Researcher: The target is a PPM-type phosphatase domain-containing protein from the FCB group, possibly just one domain of it: MLSEKDLGCIRLRIHGGDYLVLYSNGIPEAINPSDELFGYERTTETVREACVEGISAEDLVERLMSKAREFAGEEPQADDMTCVVVKIEA

The starting design is a 70-residue minibinder: QSIKVAQPEAEDVAVEPVDESGEITIRLKKLKSKKLRRALRKAAEEIDKNESKPVLQFRGDKINILLIKQ

A model of the two together, with the target as the first chain:
């Protein structure tokens, strides 16, 4: 009965060319000096555009983090901004 | 297939290929978040049900998941 199960392991079916992005709320909730949020729309659009361009996972991380940081400027944030990008290359 | 994983610094998420079917396993090394695990499980179920959708998005309490299919 009690087996060595994969705690914290989830299986996903994804294929070549697909991107999987895990990101913290700190990215869409990034606040700029005008008290505006970066937002989920900008987050999704940034990722979607990168996927069309076919950039590497590393470049997508840098692009997303840079866009969120540039939006926020030096405004203090409530949560850390982080993401993980998984790209399946065929 | 090859799997490329990138993050701004070392994180507690590891991705490993599981088999030849293109399935992957996401393992959370240091962060045993039940909320993230639940979000990932829901994403897996939706992926199985919505094979034709180009964009799948799941919002969790602290971590969000976005899948862009080619």
């Amino acid at each position: 009965m009690l087996s060595e199960k994969d705690l914290g392991c989830i299986r996903l079916r994804i294929h070549g060319g697909d991107y999987l992005v895990l990101y913290s709320n700190g990215i869409p909730e990034a606040i700029n000096p005008s008290d505006e949020l970066f937002g989920y729309e900008r987050t999704t659009e940034t990722v979607r555009e990168a996927c069309v361009e076919g950039i590497s996972a590393e470049d997508l991380v840098e692009r997303l983090m840079s866009k969120a940081r540039e939006f926020a400027g030096e405004e203090p944030q409530a949560d850390d901004m982080t993401c993980v990008v998984v790209k399946i290359e065929a | 297939q090859s799997i490329k994983v990138a993050q701004p610094e070392a994180e507690d998420v590891a991705v490993e290929p599981v088999d030849e079917s293109g399935e992957i396993t996401i393992r959370l090394k240091k962060l045993k978040s039940k909320k993230l695990r639940r979000a990932l499980r829901k994403a897996a179920e939706e992926i199985d049900k919505n094979e034709s959708k180009p964009v799948l998005q799941f919002r969790g309490d602290k971590i969000n998941i976005l899948l862009i299919k080619q």

Where does it sit?

Modeller: Its strands pair with three stretches of target backbone, around Ile10, Val21 and Val85, while its side chains also reach target helices near Thr44 and Glu58. All structures and binding effects here are computed rather than measured, and may be mistaken.

Researcher: What does Glu23Trp/Arg27Trp/Asn64Leu do to binding?

Modeller: It is predicted to weaken binding greatly. In the starting design, binder Glu23 forms salt bridges with target Arg11 and Arg13, Arg27 rests against target Cys9, and Asn64 hydrogen-bonds to target Tyr23 and Asn25. Losing polar partners may matter, but the candidate has no reliable pose, and the replacements cannot be separated.

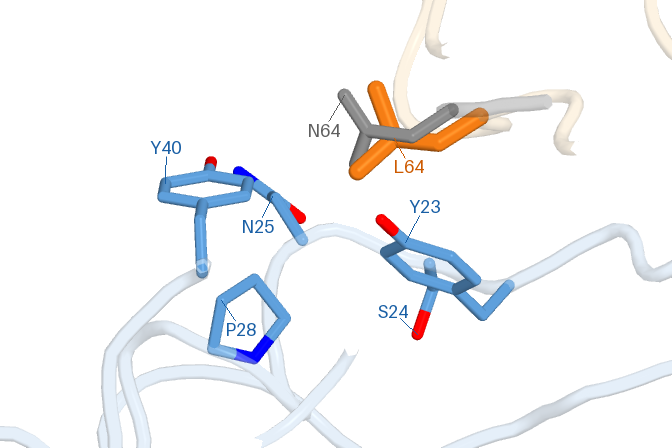
Asn64Leu near target Tyr23 and Asn25, with the old side chain gray, the new one orange and target residues blue. Dashes in these pictures mark polar contacts in a single prediction; the text goes by what most predictions agree on, which may be fewer bonds.

Researcher: Does Leu67His/Ile68Arg impair binding?

Modeller: Yes, severely, in the prediction. Binder Leu67 lies against target Ile14 and Leu20, and Ile68 against target Val47 and Cys51. Polar or charged groups probably suit these greasy surfaces poorly, though the new pose is uncertain.

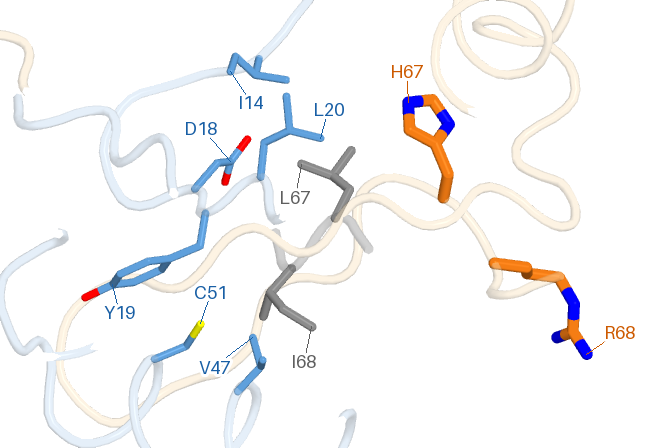
Leu67His/Ile68Arg laid onto the earlier pose, near target Ile14, Leu20, Val47 and Cys51.

Researcher: Does Lys69Ile bind more tightly or more loosely than the current lead?

Modeller: More loosely, as modelled. Binder Lys69 forms a salt bridge with target Asp18, which isoleucine cannot do. That is a plausible cause, although the candidate cannot be placed with confidence.

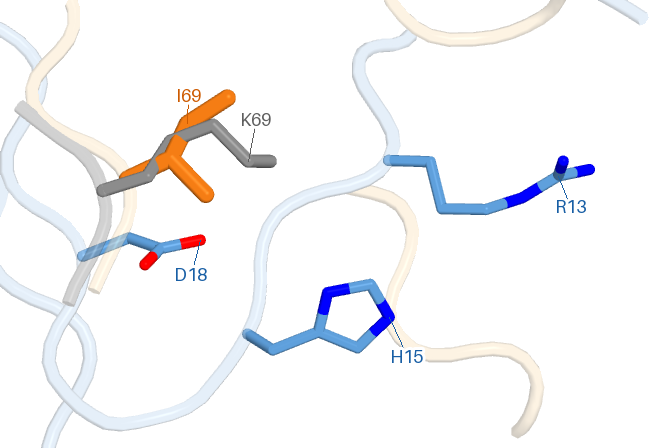
Lys69Ile beside target Asp18.

Researcher: Does Ile3Arg/Leu67Ile reduce affinity?

Modeller: Yes, predicted affinity falls. Binder Arg3 still touches target Ile88, but brings charge to a hydrophobic contact. Ile67, branched nearer the backbone than leucine, keeps target Leu20 and loses Ile14. Either replacement could be responsible.

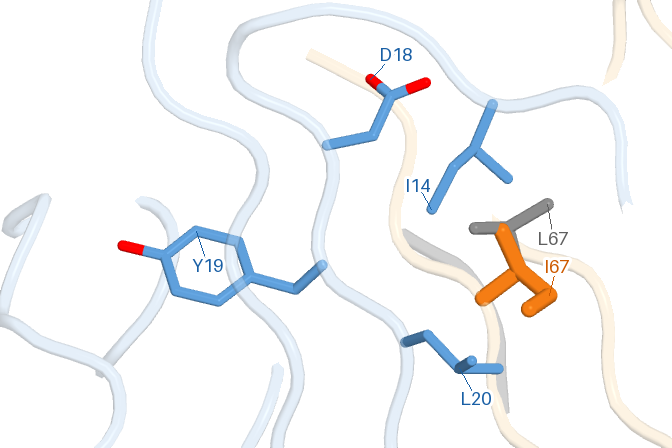
Leu67Ile near target Ile14 and Leu20.

Researcher: Should I expect Ala6Leu/Arg27Lys/Ile65Tyr to leave binding intact, or change it?

Modeller: Expect it to stay about the same. Binder Leu6 trades target Ala57 for Val61, keeping Glu58 and the backbone bond to Val85. Lys27 retains target Cys9, and Tyr65 settles against target Leu20, which isoleucine only grazes. Binder Val15 and Leu67 each lose a contact, so gains and losses may cancel. The starting design remains the current lead.

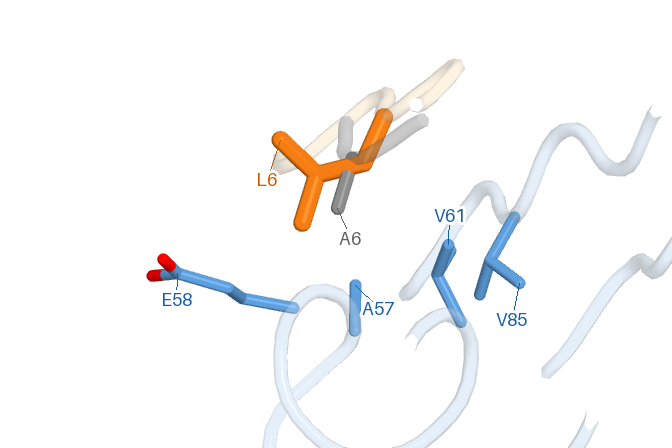
Ala6Leu among target Ala57, Glu58, Val61 and Val85.

Researcher: What does Glu23Met do?

Modeller: Nothing notable; predicted binding holds steady, and the current lead stays. Methionine gives up both salt bridges but lies along target Arg11, Leu12 and Arg13. Packing apparently compensates, so this binder position need not be acidic.

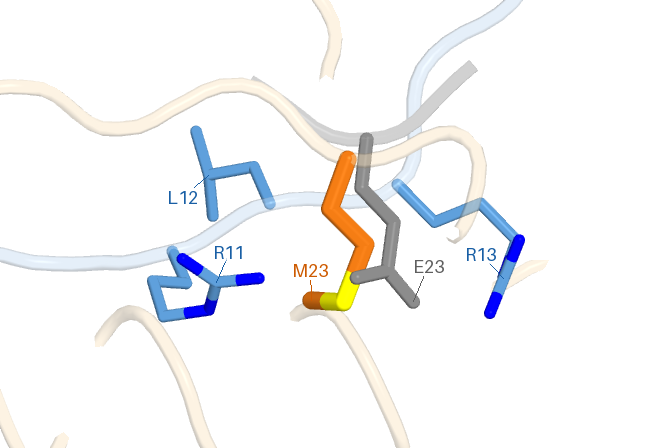
Glu23Met beside target Arg11, Leu12 and Arg13.

Researcher: Does Arg41Phe/Gln70Tyr impair binding?

Modeller: Yes, modelled binding suffers. Binder Arg41 touches target Ile10, and Gln70 hydrogen-bonds to the backbone of target Gly17 and Cys51. Aromatic rings may fit these spots badly, but no dependable pose emerges to show it.

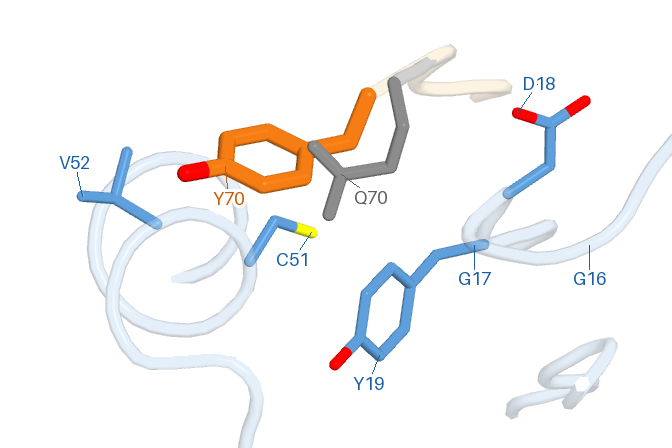
Gln70Tyr near target Gly17, Asp18 and Cys51.

Researcher: Is Ile3Phe/Val15Thr/Ile47Met tighter or looser than the current lead?

Modeller: Looser, by prediction. Binder Phe3 adds target Val86 to its Ile88 contact, and Met47 packs more closely on target Leu12. However, the more polar Thr15 loses valine's contact with target Val86, which may contribute.

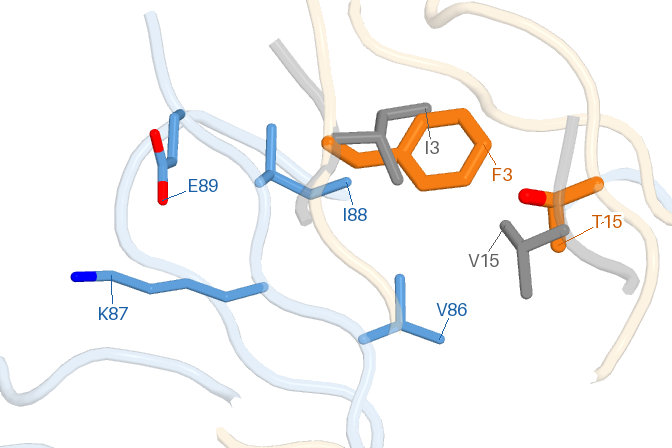
Ile3Phe and Val15Thr near target Val86 and Ile88.

Researcher: Does Ala6Arg reduce affinity?

Modeller: Yes, computed affinity drops. Arginine keeps alanine's contacts and adds target Val61, so local contacts do not explain the result. It forms no salt bridge with target Glu58, and perhaps its charge is poorly accommodated.

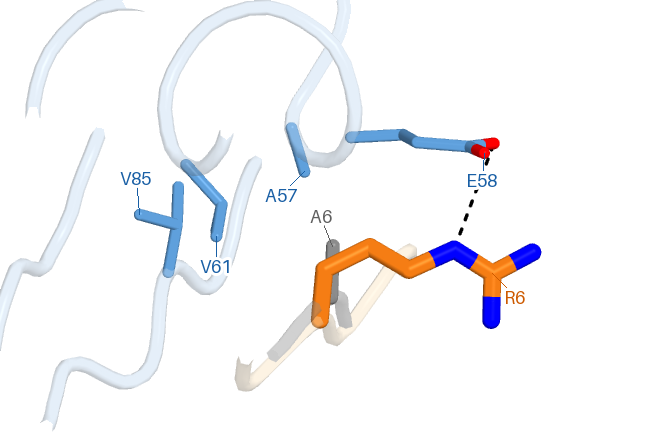
Ala6Arg near target Ala57, Glu58 and Val61.

Researcher: Should I expect Ser2Arg/Ile26Asn to change binding?

Modeller: No, it is predicted to remain about level, and the current lead is unchanged. Binder Arg2 keeps the backbone bond to target Glu89. Asn26 loses isoleucine's packing against target Leu12, shifts its backbone pairing from target Ile10 to Leu12, and hydrogen-bonds to the backbone of Ile14. This strand seems able to rearrange.

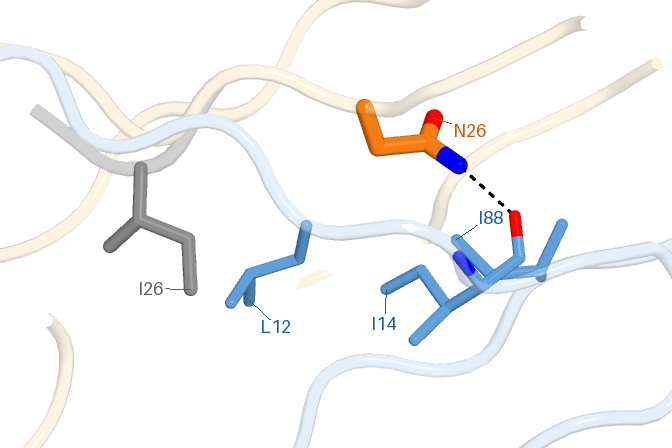
Ile26Asn near target Leu12 and Ile14, with the old binder laid onto the new pose.

Researcher: What does Lys4Gln/Phe58Ile do to binding?

Modeller: It strengthens predicted binding, and this candidate becomes the current lead. Binder Gln4 keeps lysine's backbone pairing with target Lys87, touches target Ser56, and adds hydrogen bonds to target Glu89 and the Ala57 backbone. An amide can both donate and accept hydrogen bonds, which may suit this polar spot. Binder position 58 has no lasting target contact either way, though it could act through the fold.

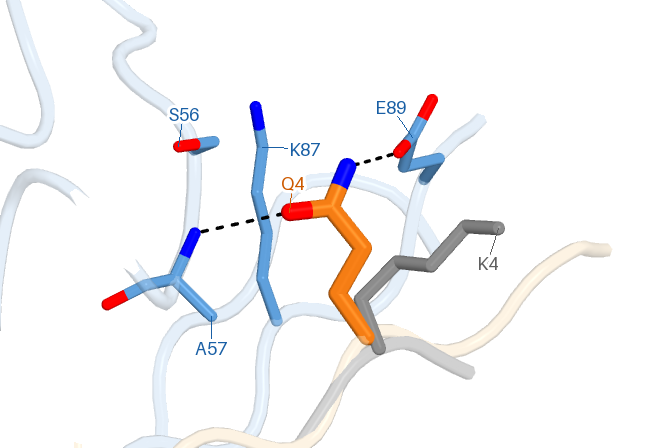
Lys4Gln among target Ser56, Ala57, Lys87 and Glu89.

Researcher: Does Gln4Lys/Ile24Leu/Asp48Leu impair binding?

Modeller: Yes, the prediction is poorer. Restoring binder Lys4 removes glutamine's added hydrogen bonds. Leu24 preserves the contacts with target Leu12 and Ile14, while position 48 only brushes target arginines before and after. This fits a useful role for Gln4 without isolating it.

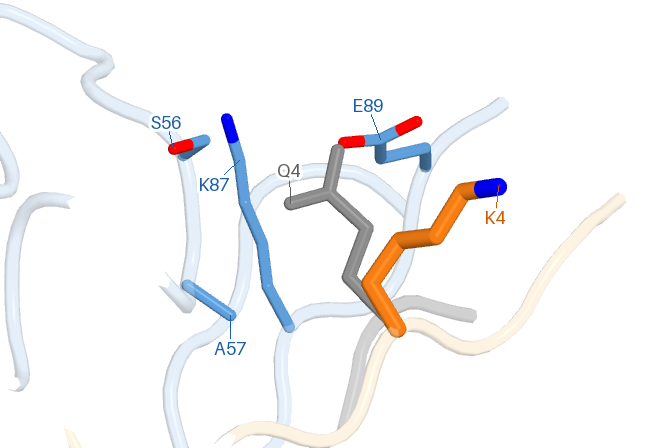
Gln4Lys among target Ser56, Ala57, Lys87 and Glu89.

Researcher: Does Gln4Ile/Asp61Gln bind more tightly or more loosely?

Modeller: Much more loosely, as computed. Binder Ile4 touches target Ala57 and Glu89, but its side chain cannot hydrogen-bond to them. Gln61 keeps aspartate's backbone bond to target Asn25. The lost polar bonds may explain part of the drop.

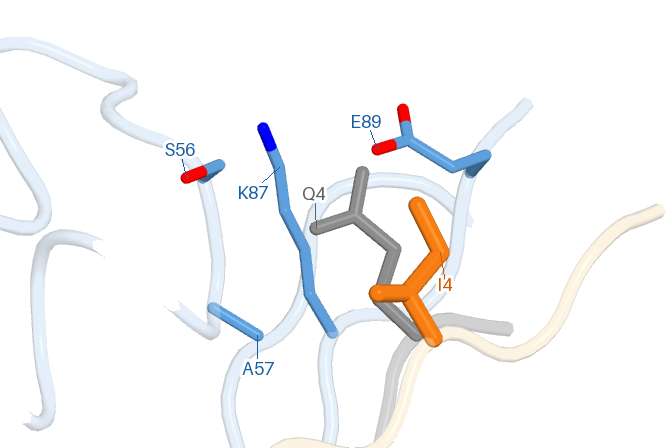
Gln4Ile near target Ala57 and Glu89.

Researcher: Does Val15Ser/Asp61Gln reduce affinity?

Modeller: Yes, predicted affinity falls sharply. Small, polar Ser15 in the binder loses target Val86, and this time Gln61 loses target Asn25. Both candidates carrying Asp61Gln fare very poorly, which casts suspicion on it, although it never appears alone.

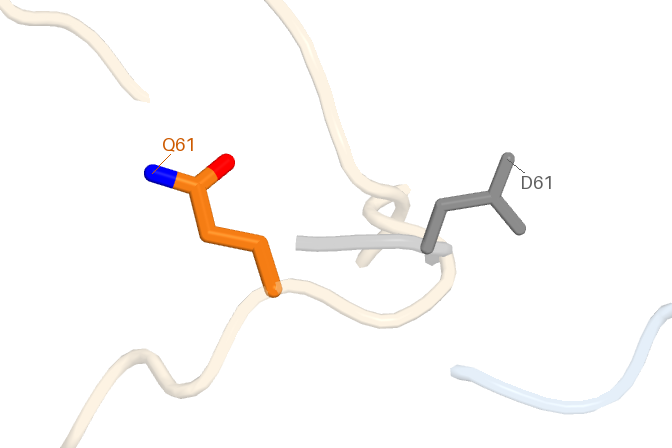
Asp61Gln, with the old binder laid onto the new pose and no target residue close enough to draw.

Researcher: Should I expect Glu51Pro/Lys53Glu/Gln57Glu to leave binding intact?

Modeller: Expect a change for the better, making this the current lead. Binder positions 51 and 53 make no persistent target contact before or after, and Glu57 gives up glutamine's hydrogen bonds to target Tyr23 and Thr44. Binder Leu66 gains target Tyr23, but the contacts do not really explain the improvement. Proline might stiffen the loop.

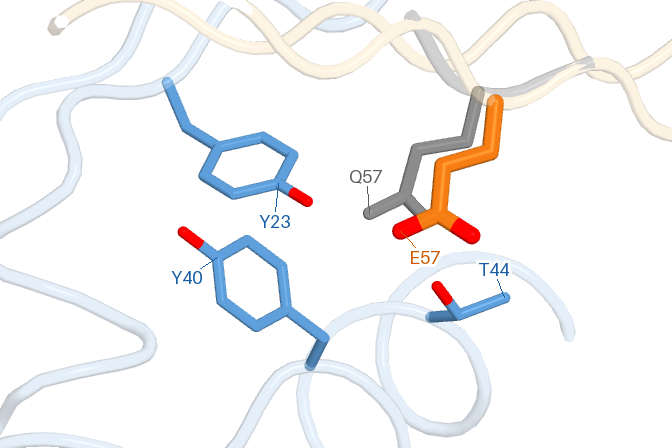
Gln57Glu near target Tyr23, Tyr40 and Thr44.

Researcher: What does Pro8Phe do to binding?

Modeller: It strengthens modelled binding and is carried forward. In the current lead, binder Pro8 only skims target Val61, Thr82 and Cys83. Phenylalanine reaches target Met65, Arg69 and Met81 and pairs with the Cys83 backbone. Unlike proline, it has a backbone NH to donate, so it probably extends the strand pairing while its ring covers a largely nonpolar patch.

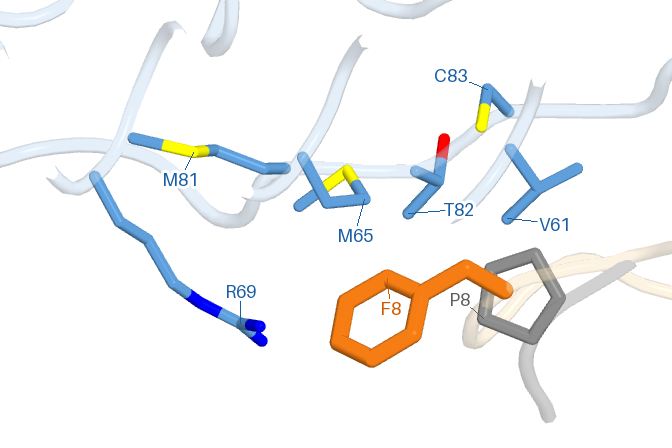
Pro8Phe near target Met65, Arg69, Met81 and Cys83.

Researcher: Which design is best overall?

Modeller: That last candidate, predicted to bind far better than the start and with a confidently modelled interface. It carries Lys4Gln/Pro8Phe/Glu51Pro/Lys53Glu/Gln57Glu/Phe58Ile: QSIQVAQFEAEDVAVEPVDESGEITIRLKKLKSKKLRRALRKAAEEIDKNPSEPVLEIRGDKINILLIKQ

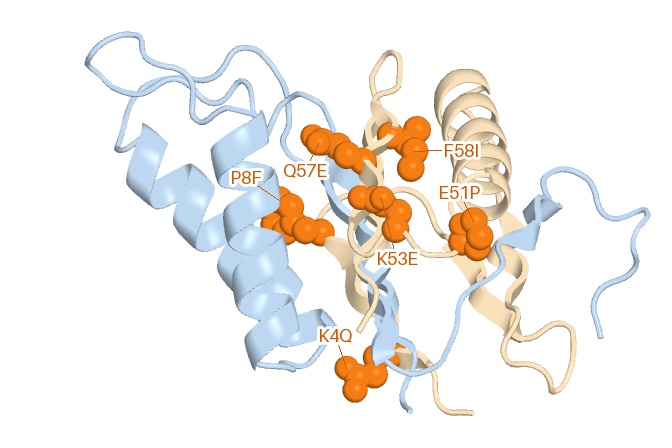
The final complex, with the target pale blue, the binder pale orange and side chains that differ from the start as orange spheres.

Researcher: What does this target want from a binder?

Modeller: The predictions favor backbone pairing along binder residues 2–8, 24–28 and 62–68, backed by well-placed side chains. The clearest single gain is phenylalanine at binder position 8, against target Met65 and Met81. Lysine at 69, facing target Asp18, is preferred to isoleucine, and alanine at 6 to arginine.

Less certainly, because those replacements come in groups, they favor glutamine at 4 between target Ala57 and Glu89, valine at 15 against target Val86, leucine at 67 against target Ile14 and Leu20, and isoleucine at 68 against target Val47 and Cys51. Binder Asp61, Asn64 and Gln70 are best kept near their polar partners, while position 23 accepts glutamate or methionine. The predictions discourage polar or charged groups at 15, 67 and 68, and adding bulk merely to make more contacts.